The binder covers a largely helical surface of a cyclodeaminase/cyclohydrolase family protein from an Omnitrophica bacterium, where a hydrophobic patch lies among many lysines.

Target sequence: MRSYRLKFKAYLDDLGKRKASPGGGSTVALAFCLGVSLLEKAVSYSLVLKPKNFGQGQRNKKLRKGLEVLKSLKKKIYPCIDRDSVIFAKIMANQGARRRQFIQQSEKIIIQLADSSQKAFLLAKALESGIKKSIISDYYIGLELIKIALLGSILNLEANQTMFGRKNRYINKFKKALEKWQRS

Starting binder, a 70-residue minibinder: SEDEDFEERANDFFDAFVVYAEKGNKEGMRYVKRVFKRFVESRGDSKKLKETAREKDILFDVVLDFVEKN

Predicted structure:
Amino acid sequence: MRSYRLKFKAYLDDLGKRKASPGGGSTVALAFCLGVSLLEKAVSYSLVLKPKNFGQGQRNKKLRKGLEVLKSLKKKIYPCIDRDSVIFAKIMANQGARRRQFIQQSEKIIIQLADSSQKAFLLAKALESGIKKSIISDYYIGLELIKIALLGSILNLEANQTMFGRKNRYINKFKKALEKWQRS
Amino acid sequence: SEDEDFEERANDFFDAFVVYAEKGNKEGMRYVKRVFKRFVESRGDSKKLKETAREKDILFDVVLDFVEKN
Repeated sequence: MRSYRLKFKAYLDDLGKRKASPGGGSTVALAFCLGVSLLEKAVSYSLVLKPKNFGQGQRNKKLRKGLEVLKSLKKKIYPCIDRDSVIFAKIMANQGARRRQFIQQSEKIIIQLADSSQKAFLLAKALESGIKKSIISDYYIGLELIKIALLGSILNLEANQTMFGRKNRYINKFKKALEKWQRS
Repeated sequence: SEDEDFEERANDFFDAFVVYAEKGNKEGMRYVKRVFKRFVESRGDSKKLKETAREKDILFDVVLDFVEKN
């Protein structure tokens, strides 16, 4: 068994320091990856090795397809854990058009994370009835982490609006989605 | 940039699909799936485009099946 606390120590220490990065952008991407990993676990534990009938076979097929999407979304977002710091440093080191390009890149990453959170949440809800009761707590923890990832993305887009004077057309869409998820 | 335009347009299809799903409008959901399929067919054959399209296709199928059963 591996010691995971030692693998996270430098990251957690850096998050707590008075310096520009890593920060909330990196942490939101990590929360997404943690949430999706728990959803992957819940789906994997819910597969039936030898389906007895058409219904179990179709359930397995849907779960395997869902697992494929979860893995794809995580692969796409995983680099964002580090990319937030790199782009922020470039924004601070540049002026004019080049600075605006890096701000746009930052927004693109945050939008990608918010969109992926919506997809992961909707997918997980569609799979819920197929999740075994024995793993359902990890499924719910994963869902809550996905909600945090969407909330954090909204907060980061709003911060960019304030800091850089940019209006973002996606913020209201994401807020509506989160509002509905918190009522469920 | 063309890949970025595709991703934005694909997300617009997903948004429309979700609106129909929230209303329980299965015909609207099927319509969005059909139009998205034609859109993908019109855009060529890059690896990234295929990956995005497959991701969306699975999402549409899984969510539509959920709505149809509930």

The binder's first and third helices make the contacts. Every structure here is computed, and every change in binding is a model's prediction, with nothing measured. Each mutant is built on and compared with the current lead, initially the starting binder.

Binder Arg54, in helix 3, lies against target Glu68 and forms a salt bridge with it. Does p.Arg54Gln improve predicted binding?

Result: No, it ranks worse. The mutant has no reliable modelled pose, so losing the charge pair is only a possible explanation.

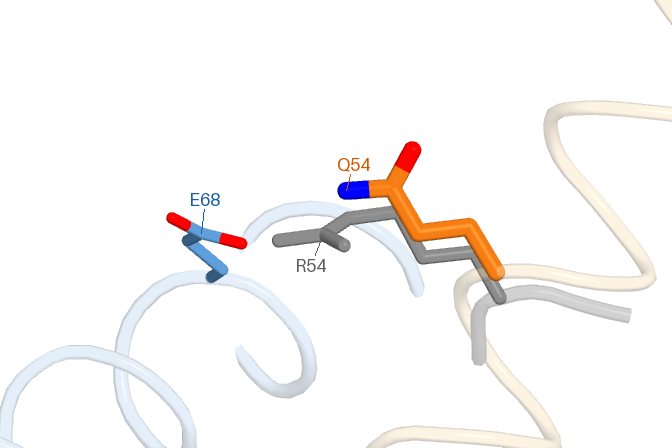
The p.Arg54Gln edit beside target Glu68, with the old side chain gray, the new one orange and target residues blue. Dashes in these pictures mark polar contacts in a single prediction; the discussion ignores those that don't recur across predictions.

Binder Phe66, late in helix 3, rests on target Ala126. What does p.Phe66Glu do to predicted affinity?

Result: Raises it, and this mutant becomes the current lead. Glutamate keeps the Ala126 contact and adds a salt bridge to target Lys62, which probably suits this charged edge better than a ring. Elsewhere, binder Glu7 loses its bridge to target Lys76.

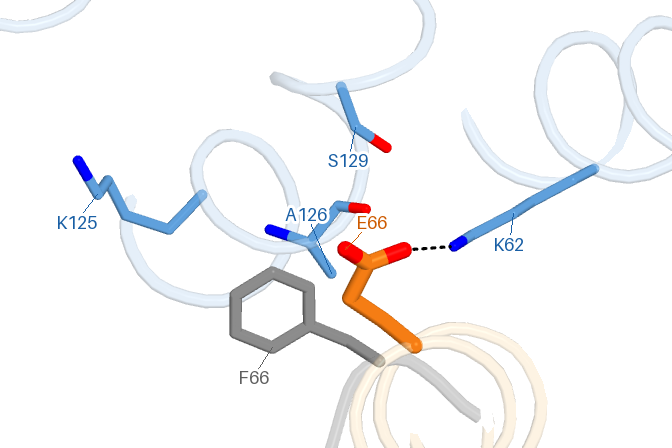
The p.Phe66Glu edit with target Lys62, Lys125, Ala126 and Ser129.

In helix 1, binder Glu22 lies along target Lys180 and pairs with its charge. What is the predicted outcome of p.Glu22Phe?

Result: A reduction. The ring still touches Lys180, but packing apparently cannot replace the salt bridge.

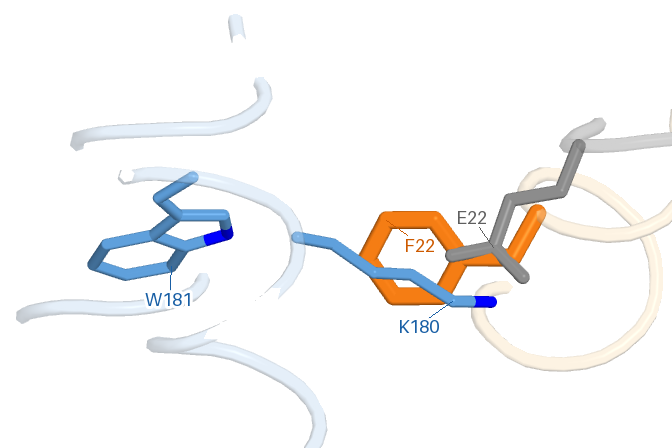
The p.Glu22Phe edit with target Lys180 and Trp181.

Binder Asn11, in helix 1, hydrogen-bonds to target Asp115 and Lys119. Would you expect p.Asn11Ser to make the binder stick better?

Result: No, predicted binding stays roughly where it was. Serine only grazes target Asp115 and Lys173, suggesting that those hydrogen bonds add little.

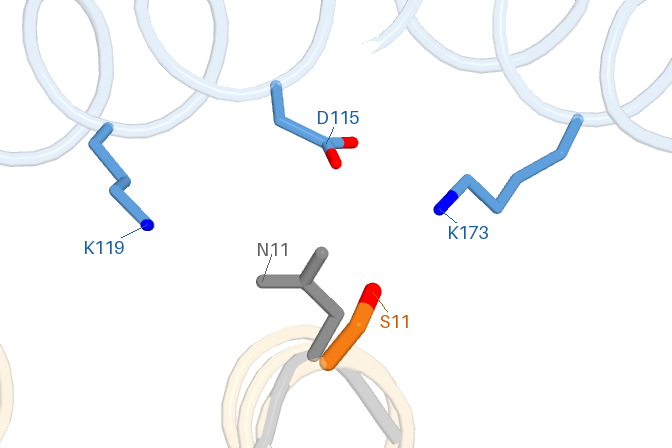
The p.Asn11Ser edit with target Asp115, Lys119 and Lys173.

Binder Leu59, midway along helix 3, sits against target Lys119 and Leu123. Is the p.Leu59Ile mutant predicted to bind worse than the current lead?

Result: No, it is better, and the edit is kept. Isoleucine trades target Leu123 for Val69 while holding Lys119, and binder Glu66 gains a hydrogen bond to target Ser129. Branching nearer the backbone may seat the helix better, although some neighbouring contacts are lost.

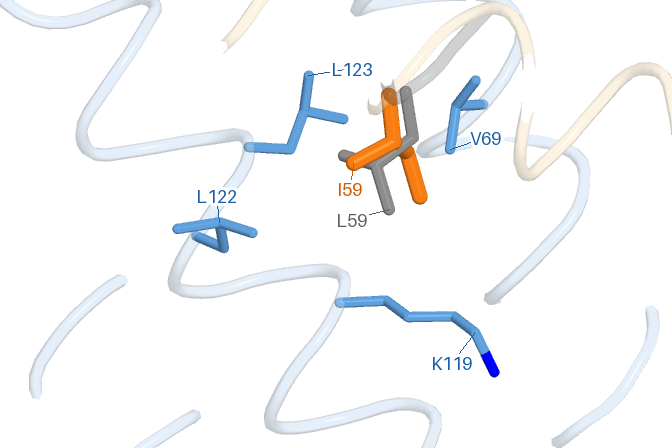
The p.Leu59Ile edit with target Val69, Lys119, Leu122 and Leu123.

Binder Asp65 and Glu66 both pair with target Lys62, and Glu66 also contacts target Ala126 and Ser129. Is p.Asp65Leu/p.Glu66Met predicted to be beneficial, detrimental or neutral?

Result: Detrimental, by a wide margin. Leucine finds no lasting partner and methionine keeps only Ala126. Stripping the acids from around Lys62 is the likely cause, though the edits cannot be judged separately.

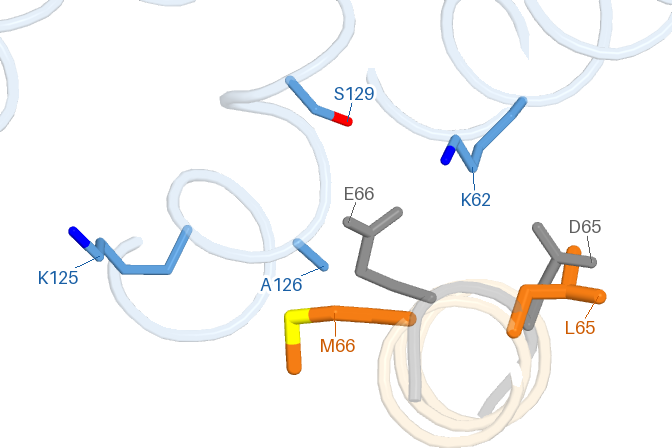
The p.Asp65Leu/p.Glu66Met edits with target Lys62, Lys125, Ala126 and Ser129.

Binder Glu4, early in helix 1, forms a salt bridge with target Lys108. Does p.Glu4Asp improve predicted binding?

Result: No, it is roughly neutral. The shorter acid makes the same bridge, so either length seems to serve.

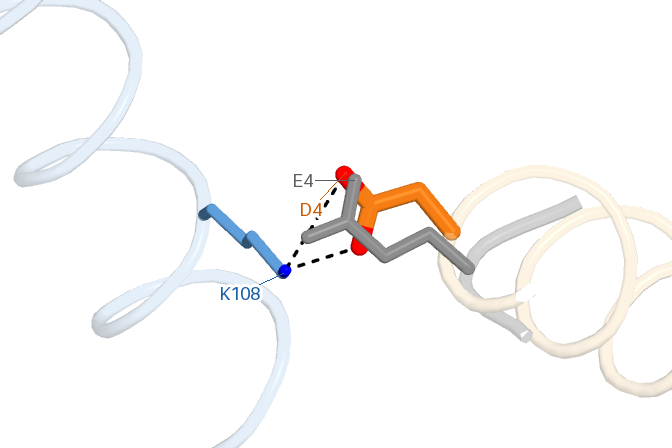
The p.Glu4Asp edit with target Lys108.

In helix 3, binder Glu55 pairs with target Lys76, and binder Asp65 with target Lys62. What does p.Glu55Phe/p.Asp65Gln do to predicted affinity?

Result: Lowers it. Phenylalanine settles against target Glu68, Val69 and Ser72, while glutamine hardly reaches Lys62. Both salt bridges go, but the cost could come from either lost charge or from the ring's bulk.

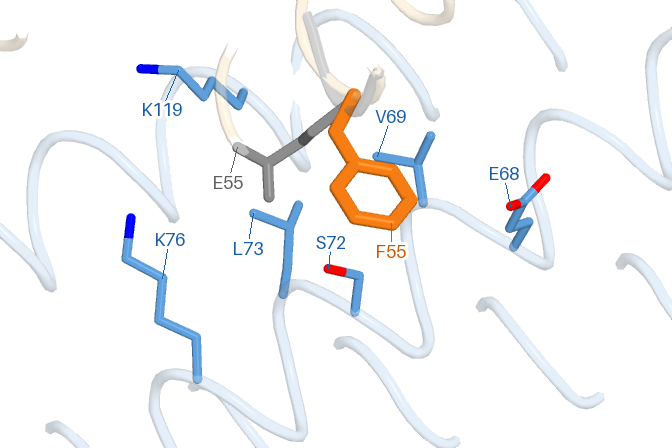
The p.Glu55Phe edit with target Glu68, Val69, Ser72, Leu73, Lys76 and Lys119.

Binder Val18, in helix 1, brushes target Leu122, while binder Lys56, in helix 3, sits near the like charge of target Lys119. What is the predicted outcome of p.Val18Ala/p.Lys56Gln?

Result: A large improvement, and both edits enter the current lead. Alanine still brushes Leu122, and glutamine only skims Lys119. Binder Glu55 gains a hydrogen bond to target Ser72, while binder Asn11 loses its bond to Lys119 and packs against target Asp115. Relief of charge repulsion is a plausible reason, but neither edit is tested alone.

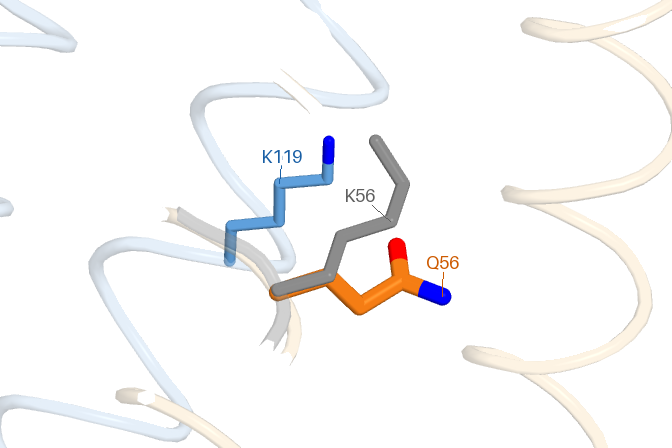
The p.Lys56Gln edit with target Lys119.

Binder Glu8, in helix 1, makes a salt bridge to target Arg169 and a hydrogen bond to target Tyr170. In your view, does p.Glu8Gln tighten predicted binding?

Result: No, it stays about the same. Glutamine keeps just a faint contact with Tyr170, so these polar links appear dispensable.

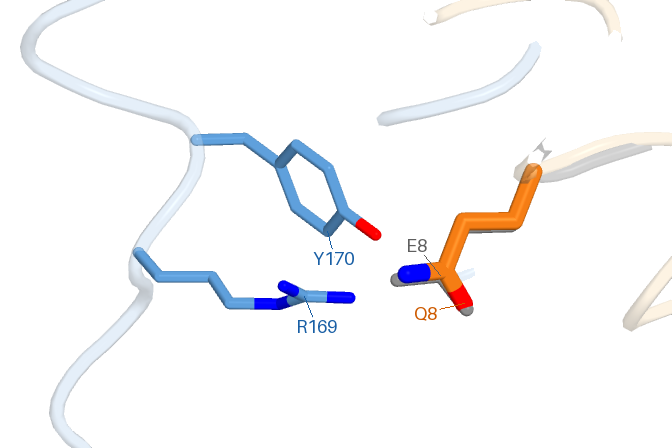
The p.Glu8Gln edit with target Arg169 and Tyr170.

Binder Val62, in helix 3, nestles against target Lys62, Leu123 and Leu127. Is p.Val62Ile predicted to bind worse than the current lead?

Result: No, it is equivalent. Isoleucine keeps those contacts and reaches target Lys65, so the site seems to accept an extra carbon without rewarding it.

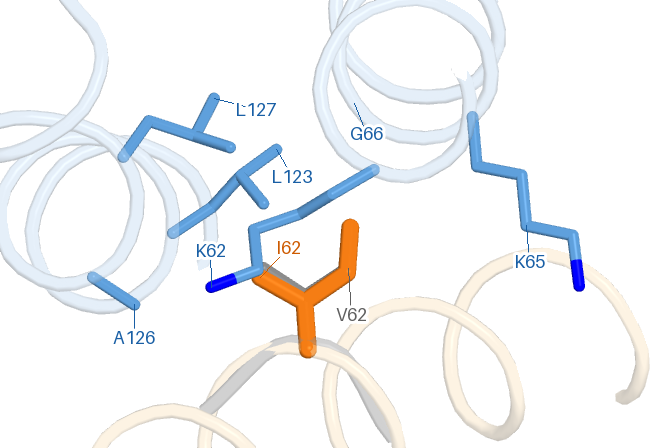
The p.Val62Ile edit with target Lys62, Lys65, Gly66, Leu123, Ala126 and Leu127.

Binder Asp61, in helix 3, has no stable partner on the target. Which label fits the prediction for p.Asp61Glu: beneficial, detrimental or neutral?

Result: Neutral. The longer acid lies against target Lys65 and forms a salt bridge, but binder Val62 loses target Leu127, perhaps cancelling any gain.

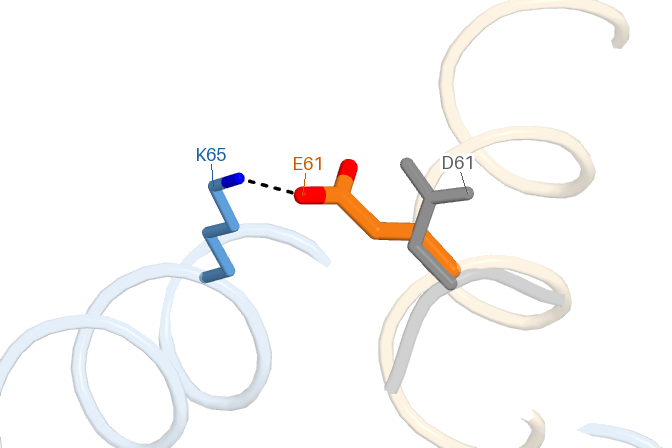
The p.Asp61Glu edit with target Lys65.

Binder Lys69, at the end of helix 3, lies close to the positive charge of target Lys62. Does p.Lys69Asn improve predicted binding?

Result: No, it changes little. Asparagine makes no persistent contact. The repulsion may be mild to begin with, since binder Asp65 and Glu66 already flank that target lysine.

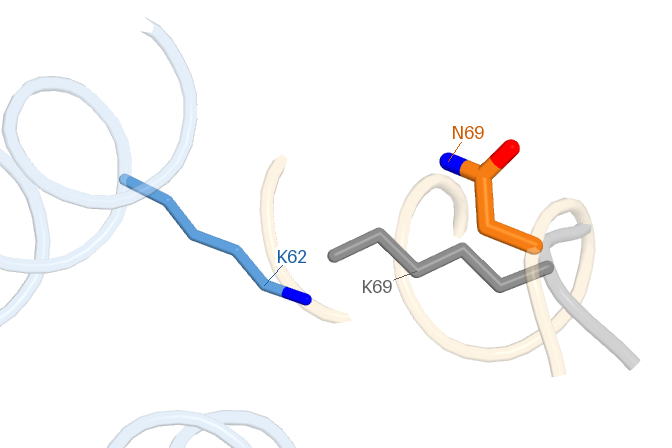
The p.Lys69Asn edit with target Lys62.

Binder Phe14, in helix 1, lies across target Gln118, Lys119 and Leu122. What does p.Phe14Gln do to predicted affinity?

Result: Lowers it. Glutamine retains only Lys119. A broad nonpolar ring probably covers the leucine and the neighbouring carbon chains better than an amide can.

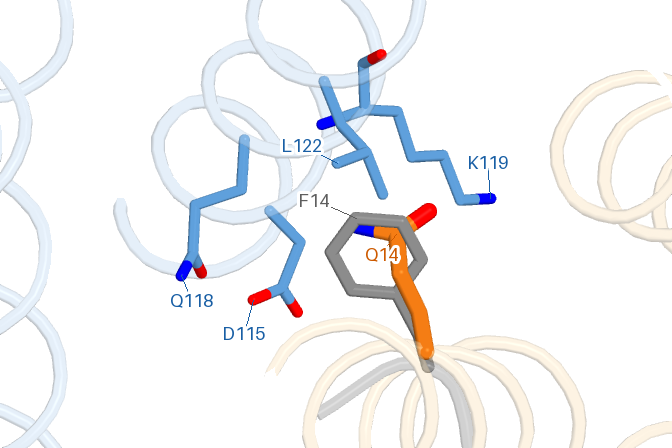
The p.Phe14Gln edit with target Asp115, Gln118, Lys119 and Leu122.

Binder Arg38, in helix 2, has no regular contact with the target. What is the predicted outcome of p.Arg38Lys?

Result: No meaningful shift. Lysine keeps the charge and likewise stays clear of the interface.

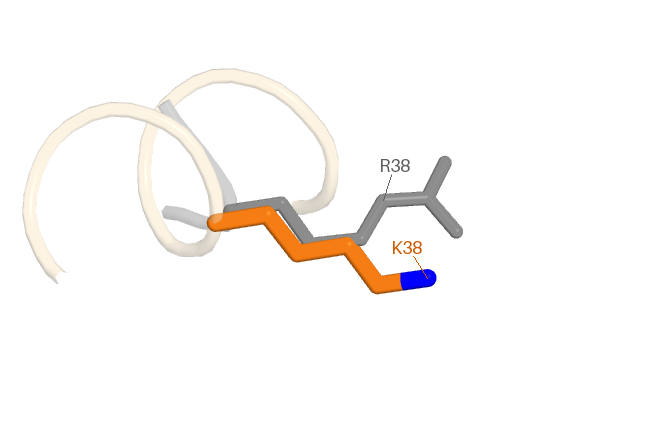
The p.Arg38Lys edit, with no target residue near enough to draw.

Binder Glu55 now hydrogen-bonds to target Ser72, touches target Leu73 and pairs with target Lys76 and Lys119. Would you expect p.Glu55Val to make the binder stick better?

Result: No, predicted binding holds steady. Valine rests on target Val69, and other binder residues seem to compensate: Glu7 takes up target Lys76, Glu51 target Ser72, and Asn11 target Lys119. An acid at binder position 55 therefore looks optional in this lead.

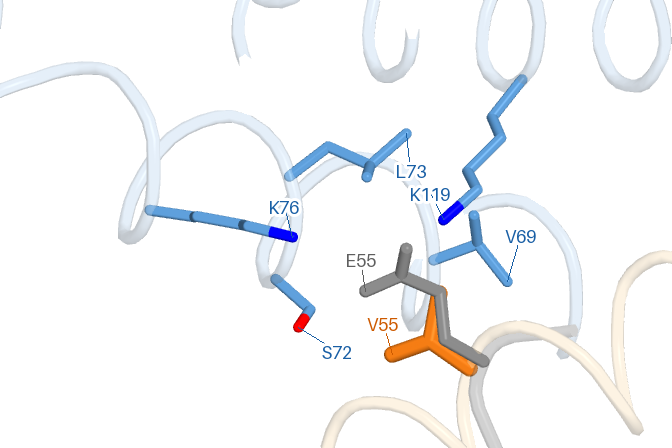
The p.Glu55Val edit with target Val69, Ser72, Leu73, Lys76 and Lys119.

Binder Lys47, in helix 3, has no settled target contact, while binder Glu55 has the partners just described. Is p.Lys47Glu/p.Glu55Val predicted to bind worse than the current lead?

Result: No, it is equivalent. Valine again meets target Val69, and binder Glu47 finds no partner. Since p.Glu55Val alone is neutral too, the charge reversal appears to matter little.

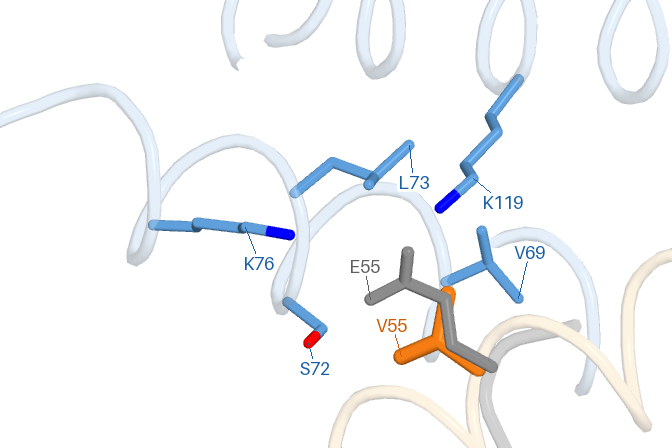
The p.Glu55Val edit of this mutant with target Val69, Ser72, Leu73, Lys76 and Lys119.

Binder Ile58, in helix 3, presses against target Lys65 and Val69. Is p.Ile58Ala predicted to be beneficial, detrimental or neutral?

Result: Neutral. Alanine keeps only Lys65, but binder Asp61 gains a salt bridge to that lysine and binder Val62 packs against it, which may make up for the lost bulk.

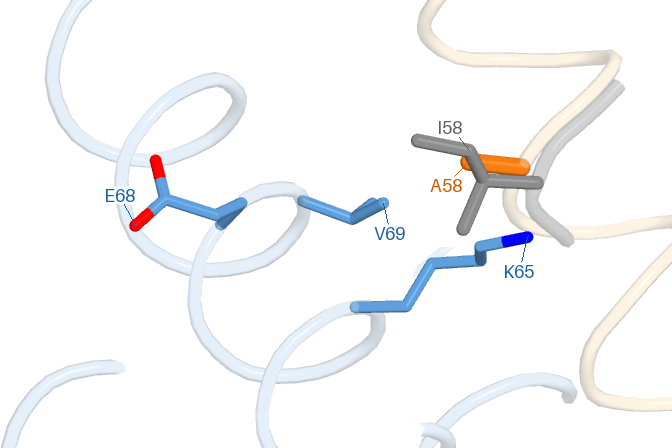
The p.Ile58Ala edit with target Lys65, Glu68 and Val69.

The best design overall carries p.Val18Ala/p.Lys56Gln/p.Leu59Ile/p.Phe66Glu. It is predicted to bind far better than the starting binder, and its interface is modelled with confidence.

Final sequence: SEDEDFEERANDFFDAFAVYAEKGNKEGMRYVKRVFKRFVESRGDSKKLKETAREQDIIFDVVLDEVEKN

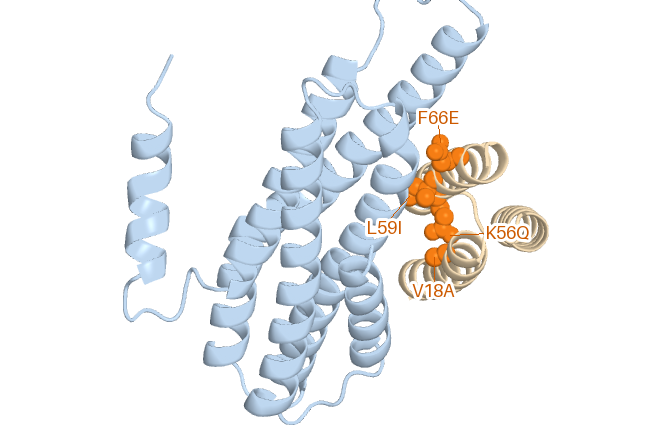
The final complex, with the target pale blue, the binder pale orange and side chains that differ from the start as orange spheres.

What does this target want from a binder? The predictions favor a nonpolar centre: a ring at binder position 14 over target Gln118, Lys119 and Leu122, isoleucine at 59 against target Val69, and valine or isoleucine at 62 against target Leu123 and Leu127. Binder Val63 also covers this patch but is untested.

Around that centre, they favor complementary charges: glutamate at binder position 66 and probably an acid at 65 for target Lys62, glutamate at 22 for target Lys180, and, less certainly, arginine at 54 for target Glu68. Alanine at binder position 18 and glutamine at 56 are favored as a pair, perhaps because they remove a positive charge near target Lys119.

The predictions argue against making binder position 14 polar or giving target Lys62 and Lys180 hydrophobic partners in place of acids. Binder positions 4, 8, 11, 55, 58, 61 and 69 each tolerate a substitution, so a contact gained or lost there need not change predicted binding.